Side-chain requirements for a minibinder against CheW

The site studied on the bacterial chemotaxis protein CheW posed a problem of mixed chemistry. Its strands, loops and helices presented nonpolar side chains among hydroxyls, amides and charges, so a binder had to cover greasy surface without stripping polar groups of their hydrogen bonds.

Target sequence: MHSPAPTATAAQPAEPRQYLTFTLGGEMFAVETLSVKEIIEFGQITTVPMMPPSIRGVINLRGAVVPVIDLKARFGAPATEVTRRTCIVIIELGAADDHQVIGIVVDTVSEVLEIPQAEIEPPPAFGARIRADFISGMGKIAGRFVILLDMGRVLSVDELATLSAFAERPEPALAAG

Starting 64-residue, three-helix minibinder: MTEEERIKQAMYDLFVKMFRSDPDFLKRLMKDFGVKDGGEELFDMVPKEMVKFFYFFYKRALNQ

In silico complex, binder last:
Amino acid sequence: MHSPAPTATAAQPAEPRQYLTFTLGGEMFAVETLSVKEIIEFGQITTVPMMPPSIRGVINLRGAVVPVIDLKARFGAPATEVTRRTCIVIIELGAADDHQVIGIVVDTVSEVLEIPQAEIEPPPAFGARIRADFISGMGKIAGRFVILLDMGRVLSVDELATLSAFAERPEPALAAG
Amino acid sequence: MTEEERIKQAMYDLFVKMFRSDPDFLKRLMKDFGVKDGGEELFDMVPKEMVKFFYFFYKRALNQ
């Protein structure tokens, strides 16, 4: 007749999430696959003048204009040198009413992996070459650490808008006779 | 001036500088995106999704 009242709900184990791994300058990074729309080979990019180094340009993706961000430049390193392995990973950010599609340049795309939550550590408190608020966690795969990126933070407008390249360019050296 | 008006003015100023600094920029847009030369407003000469991209970024920058 009586059903016992359930006790406090036990926490459900988090399902493992899938990540797309890629390299930048020999270091391994990853982004959740749910954010990835597609991966394309690096090709012709329409350059846009007066952009910061992190904004490589735009591409025409099946009629849509997709801005392309150079992640190495975004992290303060020299811009990516294009090779046969260079790819653009197309990322979708935001909710349906505030939706963005952005491409990121990566040195190589490696694989799609599941990373259990138990194998994800918090971002490092010290010593990170990349700002800790860009890092959602550190995954451990086969004895190596993979930097899990928070793409919403990495590609946020406030971070891009603070880049000095939007400020005027270096003073022209006026030739004095 | 409203936030939206400030964003649109900033974008307008940026696009004017872009076209002035690189005379071939419009040609690249026409070639790669089919943009038509001779629109009546500056924003008609920039692909719609590119305008949307910069509006979105400046809007969020002003709301910090």
């Amino acid at each position: 007749m009586h059903s016992p009242a359930p006790t406090a709900t036990a926490a459900q184990p988090a399902e493992p999430r899938q990540y797309l791994t890629f390299t930048l300058g020999g270091e391994m990074f990853a982004v959740e696959t749910l954010s990835v729309k597609e991966i394309i080979e690096f090709g012709q990019i329409t350059t846009v003048p007066m952009m910061p180094p992190s904004i490589r340009g735009v591409i025409n993706l099946r009629g849509a204009v997709v801005p392309v961000i150079d992640l190495k430049a975004r992290f303060g390193a020299p811009a990516t040198e294009v090779t046969r392995r260079t790819c653009i990973v197309i990322i979708e950010l935001g909710a349906a009413d505030d939706h963005q599609v952005i491409g990121i340049v990566v040195d190589t795309v490696s694989e799609v992996l599941e990373i259990p939550q138990a194998e994800i550590e918090p971002p490092p408190a010290f010593g990170a070459r990349i700002r800790a608020d860009f890092i959602s966690g550190m995954g451990k795969i086969a004895g190596r650490f993979v930097i899990l990126l928070d793409m919403g933070r990495v590609l946020s407008v406030d971070e891009l808008a603070t880049l000095s390249a939007f400020a005027e360019r270096p003073e022209p050296a006026l030739a004095a006779g | 001036m409203t936030e939206e008006e400030r964003i649109k003015q900033a974008m307008y100023d940026l696009f004017v500088k872009m076209f002035r600094s690189d005379p071939d920029f419009l040609k690249r847009l026409m070639k790669d995106f089919g943009v038509k030369d001779g629109g009546e407003e500056l924003f008609d000469m920039v692909p719609k999704e590119m305008v949307k991209f910069f509006y979105f970024f400046y809007k969020r920058a002003l709301n910090q």

Each mutant was compared with its parent, the best design up to that point. All structures and all gains or losses in binding were computed, and none was checked by experiment.

1. K17Q/M50Q replaced a binder lysine in helix 1 that lay against target M50 and a binder methionine in helix 3 that met target V65. The predicted effect was strongly negative, and the starting design was kept. The mutant could not be placed reliably on CheW. Glutamine may have offered too little nonpolar surface, although the two substitutions could not be judged separately.

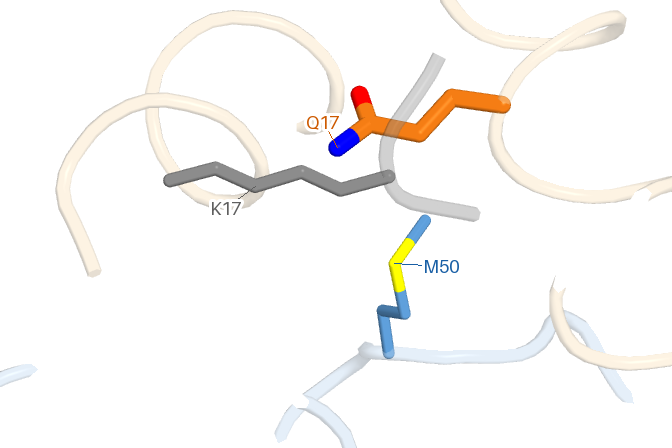
K17Q near target M50, with the old side chain in gray, the new one in orange and the target residue in blue. These views use one predicted model apiece and draw its polar contacts as dashes; some don't hold up in repeat predictions, and the text doesn't count them.

2. D24N/M30K altered two helix 2 residues, neither in sustained contact with CheW. This mutant was a far better predicted binder and became the parent. The new side chains also stayed clear of the target, but the binder shifted: its F15 reached target M51, its F19 reached target V48, and its M18 moved from target V48 and P49 to M50, which binder K17 left. The gain may have come from this reseating of helix 1, though the contacts did not show which substitution caused it.

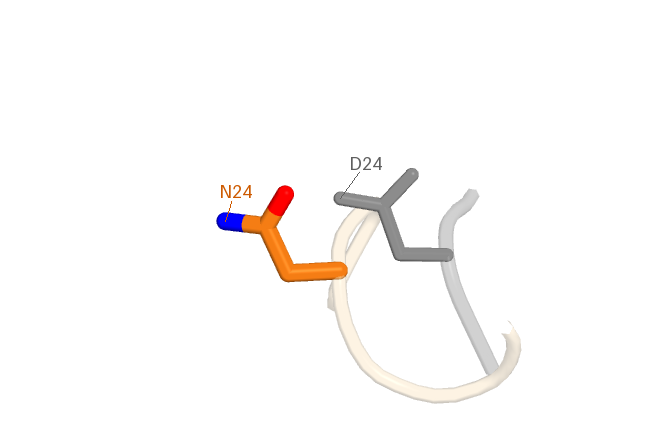
D24N, with no target residue near enough to be drawn.

3. M1P changed the binder's first residue, which had no lasting target contact. It scored far below the parent and was discarded. Proline made no contact either, yet the binder moved, separating its F15 from target M51 and its F19 from target V48 and P49. Losing this aromatic packing plausibly mattered, but why a terminal substitution disturbed it was unclear.

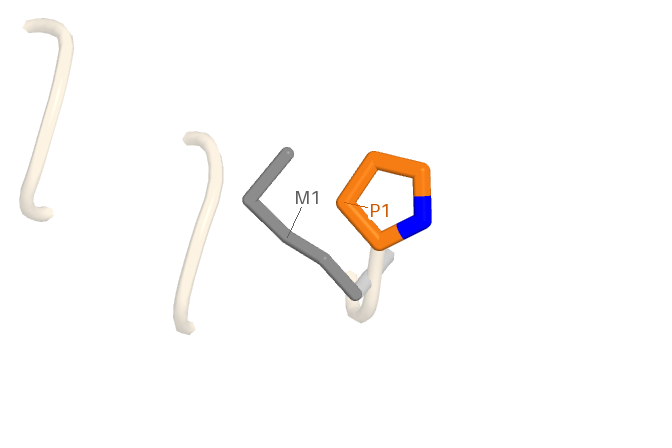
M1P in superimposed binders, with no target residue within drawing distance.

4. In D32S/F56A, the original helix 2 aspartate touched target Q44 and hydrogen-bonded to T46, while the helix 3 phenylalanine covered target L93, G94, H99 and Q100. The pair was predicted to weaken binding greatly and was not retained. Serine preserved the bond to target T46, but alanine only grazed Q100. Removal of the broad ring was a likely cost, with a contribution from serine not excluded.

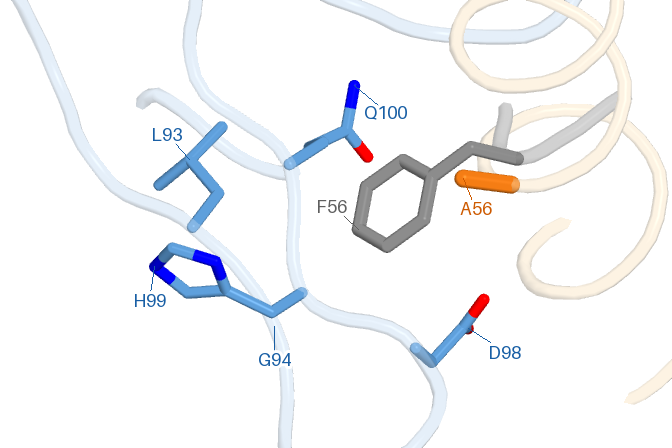
F56A beside target L93, G94, D98, H99 and Q100.

5. M18I/R60K exchanged a helix 1 methionine lying against target M50 and F166, and a helix 3 arginine that formed a salt bridge with target D98 and bonded to its backbone. The predicted effect was about neutral, so the parent stood. Isoleucine met target P49 and M50, while lysine gave up D98 and merely brushed G152. Either the salt bridge added little, as is common for exposed ion pairs, or the two changes offset each other.

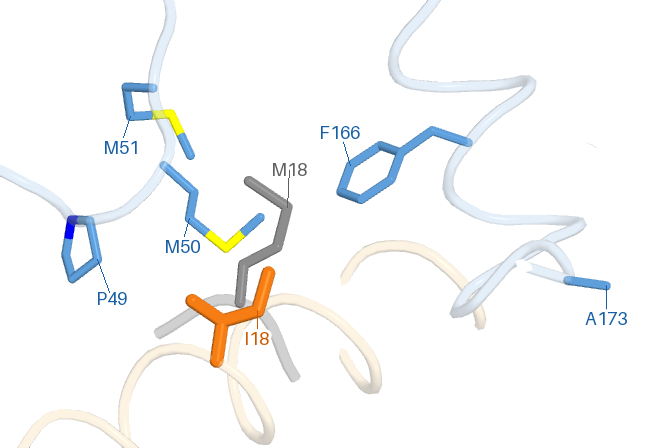
M18I near target P49, M50, M51 and F166.

6. M18W changed only that methionine, the neighbour of target M50 and F166. The mutant scored above the parent and replaced it. Tryptophan kept both contacts and added target M51 and L163, and binder F53 gained a backbone hydrogen bond with target Q100. The large indole probably bridged the target's methionine-bearing loop and nearby helix more fully than methionine or isoleucine could.

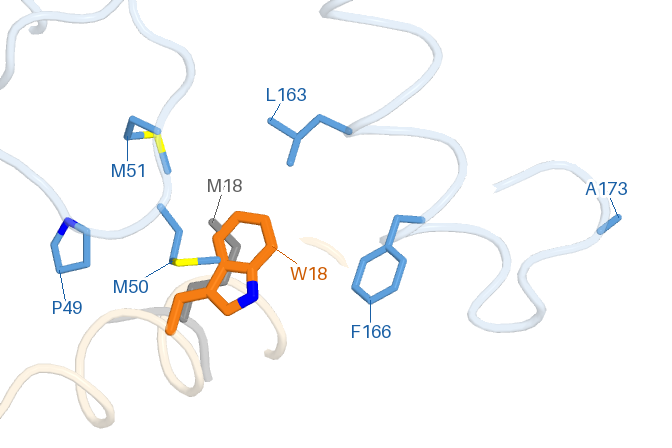
M18W among target M50, M51, L163 and F166.

7. F15I/D32S replaced the helix 1 ring resting on target M51 and L163, together with the aspartate beside target Q44 and T46. The result was a poorer predicted binder, which was set aside. Isoleucine made only glancing contact with target F166, and serine again held T46 while losing Q44. Both smaller side chains may have lacked the necessary reach.

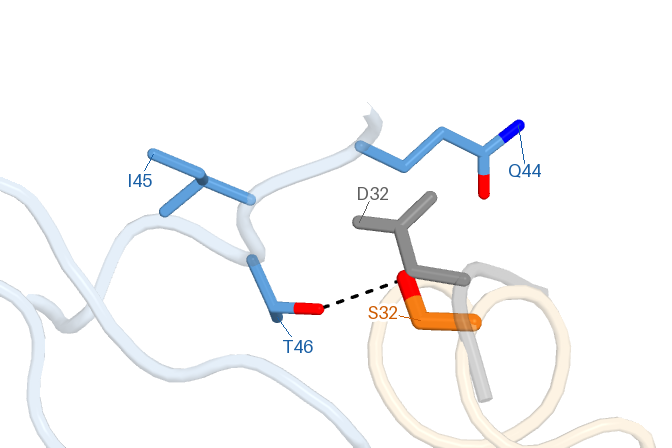
D32S beside target Q44, I45 and T46.

8. T2S removed a methyl group from an N-terminal binder residue with no regular target partner. Predicted binding was essentially unchanged, and threonine was kept. Serine likewise remained outside the interface, as might be expected of so conservative a change.

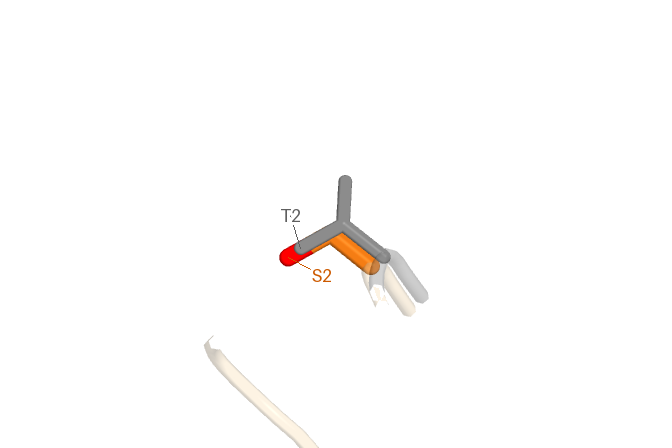
T2S, with no target residue close enough to appear.

9. E3L put leucine in place of a glutamate early in helix 1 that made no persistent contact with CheW. The predicted effect was large and negative, leaving the parent in place. Leucine found no partner, but the binder shifted, so that its V46 left target V65 and its E49 lost target P67 and a hydrogen bond to Q100. The effect appeared indirect, and the local contacts did not explain it.

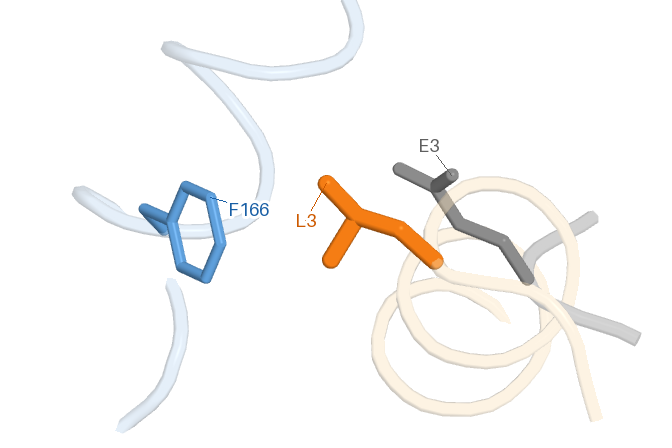
E3L in superimposed binders, with target F166.

10. F15R/F56L replaced two binder rings, the first against target M51 and L163, the second against target L93, G94 and D98 through Q100. This mutant scored far below the parent and was dropped. In the rearranged complex, arginine had no stable partner, leucine lay on target A161, and binder F19 lost target V48 and P49. A charge probably suited the nonpolar patch badly, though the smaller side chain at position 56 could also have contributed.

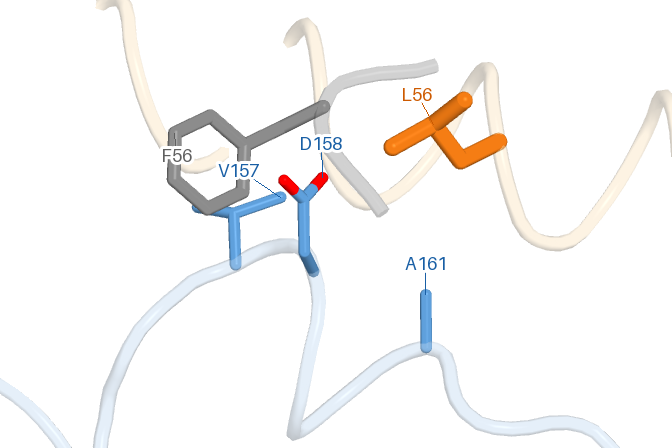
F56L in superimposed binders, with target V157, D158 and A161.

11. F57Y added a hydroxyl to a helix 3 ring that contacted target L93, G152 and L155. It scored about level with the parent and was not adopted. Tyrosine hydrogen-bonded to the backbone of target M151 and lay against G152, V154 and L155, while binder E49 lost its bond to target Q100. The new bond may only have repaid that loss and the cost of desolvating the hydroxyl.

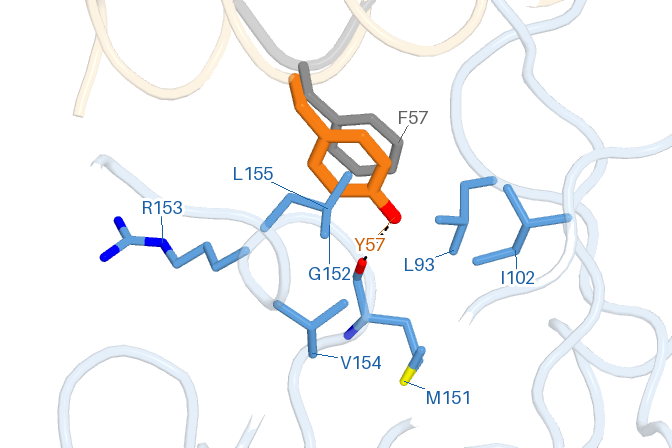
F57Y near target L93, M151, G152, V154 and L155.

12. F15K/F33Y changed the ring on target M51 and L163 and a helix 2 ring seated among target V58, I59, N60 and V65. The combination was predicted to weaken binding severely and was rejected. No dependable bound arrangement emerged, so new contacts could not be assigned. Either substitution might have forced a polar group onto largely nonpolar surface.

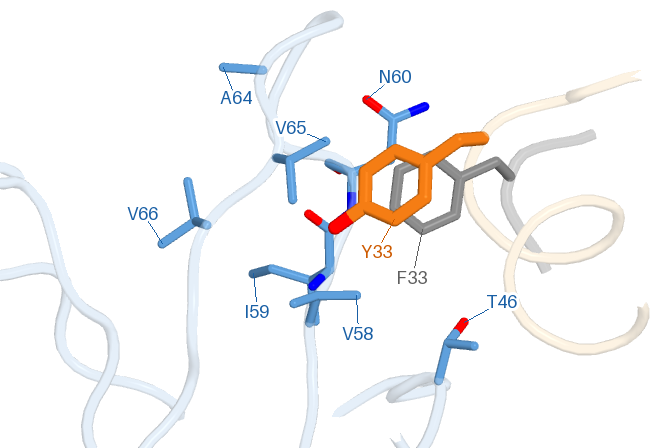
F33Y in superimposed designs, with target T46, V58, I59, N60 and V65.

13. F33I/K52E altered the same helix 2 ring and a helix 3 lysine that hydrogen-bonded to the backbone of target H99. The mutant was a much poorer predicted binder, and the parent remained. Isoleucine retained only target N60, with which it formed a backbone hydrogen bond, and glutamate scarcely reached target Q100. Both losses were plausible causes, since isoleucine covered less of the strands and a carboxylate cannot donate lysine's hydrogen bond.

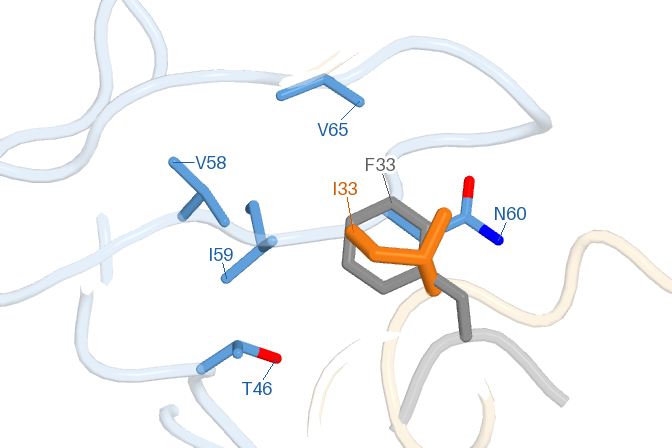
F33I beside target T46, V58, I59, N60 and V65.

14. D32P alone replaced the helix 2 aspartate that touched target Q44 and bonded to T46. The predicted effect was negative, so aspartate stayed. Both contacts disappeared, and a backbone hydrogen bond with target N60 apparently did not compensate. Proline has no side-chain acceptor and may also have strained the helix.

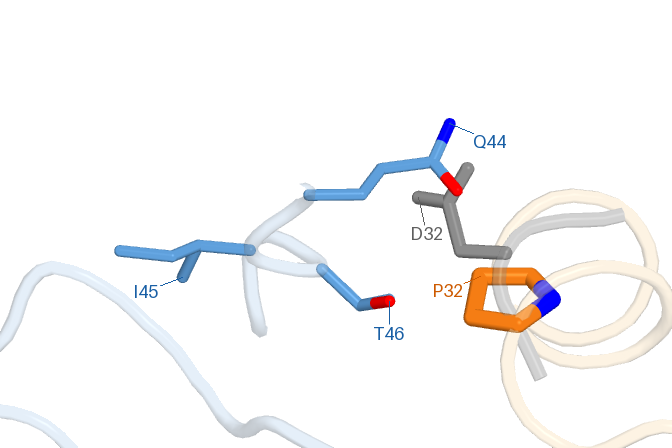
D32P near target Q44, I45 and T46.

15. F33L/F53Q exchanged the ring on target V58, I59, N60 and V65 and a helix 3 ring surrounded by target I55, P67, I69, Q100 and I102. It scored far below the parent and was not carried forward. The complex could not be modelled with confidence. Reduced hydrophobic coverage of the target's strands was a reasonable explanation, but neither substitution was tested alone.

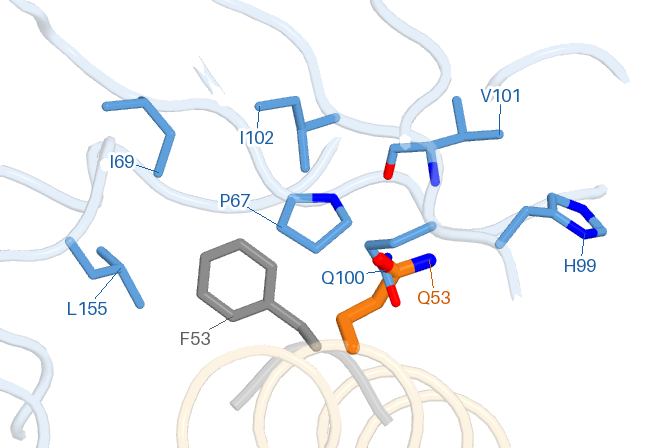
F53Q in superimposed designs, with target P67, I69, Q100 and I102.

16. L14E/P47V replaced a helix 1 leucine touching target A167 and a helix 3 proline without a consistent target contact. The pair was predicted to strengthen binding and gave the new parent. Glutamate lay against target F166, while valine stayed off the interface. Binder V46 gained target V58, and binder F57 traded target G152 for S156. Removing proline may have steadied helix 3, and glutamate may have complemented nearby target R169, although no salt bridge was seen and neither effect was isolated.

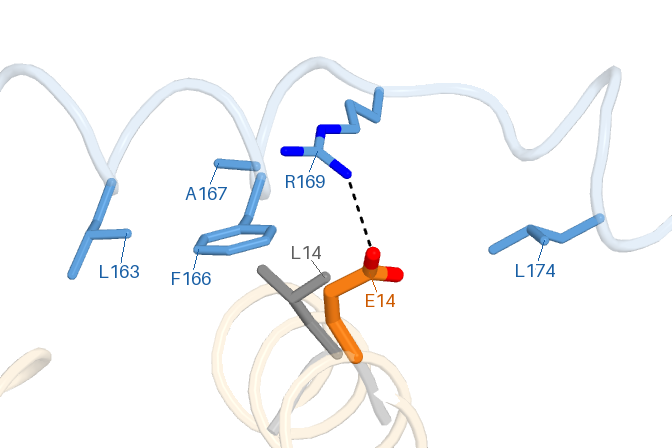
L14E near target L163, F166, A167 and R169.

17. F53Y/F56L changed two helix 3 rings, one among target I55, P67, I69, Q100 and I102, the other over target L93, G94, H99 and Q100. This was a poorer predicted binder than the parent, which was retained. Tyrosine kept its neighbours except target P67, whereas leucine only skimmed Q100. As with alanine at position 56, lost coverage was a likely cause, though burying the tyrosine hydroxyl may have added a penalty.

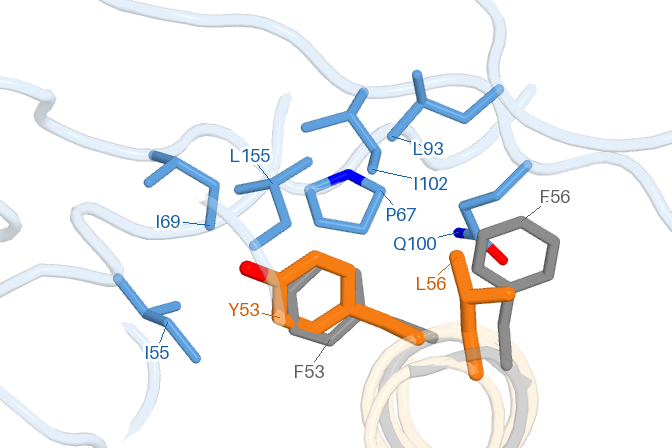
F53Y/F56L among target I55, P67, I69, L93, Q100 and I102.

The best design overall was mutant 16, which carried L14E/M18W/D24N/M30K/P47V. It was a far better predicted binder than the starting design, and its interface was modelled with confidence.

Final sequence: MTEEERIKQAMYDEFVKWFRSDPNFLKRLKKDFGVKDGGEELFDMVVKEMVKFFYFFYKRALNQ

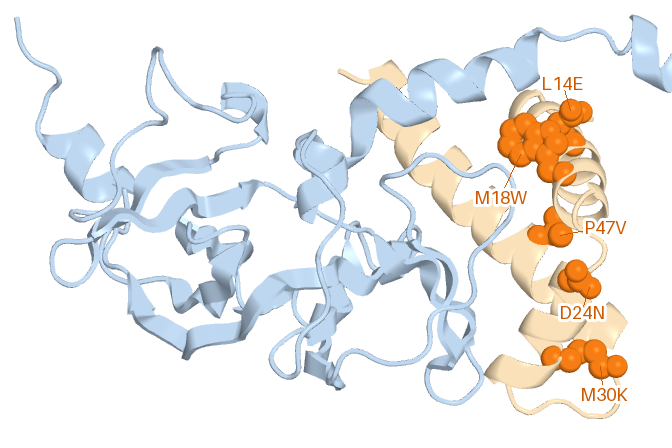
The final complex, with CheW in pale blue, the binder in pale orange and side chains differing from the start as orange spheres.

Taken together, the predictions favored a broad aromatic face. On binder helix 1, this meant tryptophan at position 18 across target M50, M51 and F166, flanked by F15 and F19. Binder F33 covered the target strands around V58 and V65, binder F53 sat among target I55, P67, I69 and I102, and binder F56 covered target L93 and its neighbours. Binder F54 and F57 extended the face toward target L160, with tyrosine tolerated at position 57. At the polar margins, the favored design paired binder D32 with target Q44 and T46, binder E49 with target Q100, and binder K52 with the backbone of target H99.

The predictions disfavored smaller or more polar residues at binder positions 15, 33, 53 and 56, although all of that evidence came from double mutants. They also disfavored proline at position 32 and both mutants with serine there. Away from the interface, they favored N24 with K30, and V47 in combination with the contacting E14, but opposed M1P and E3L, so even residues that did not touch CheW could not be assumed free to vary.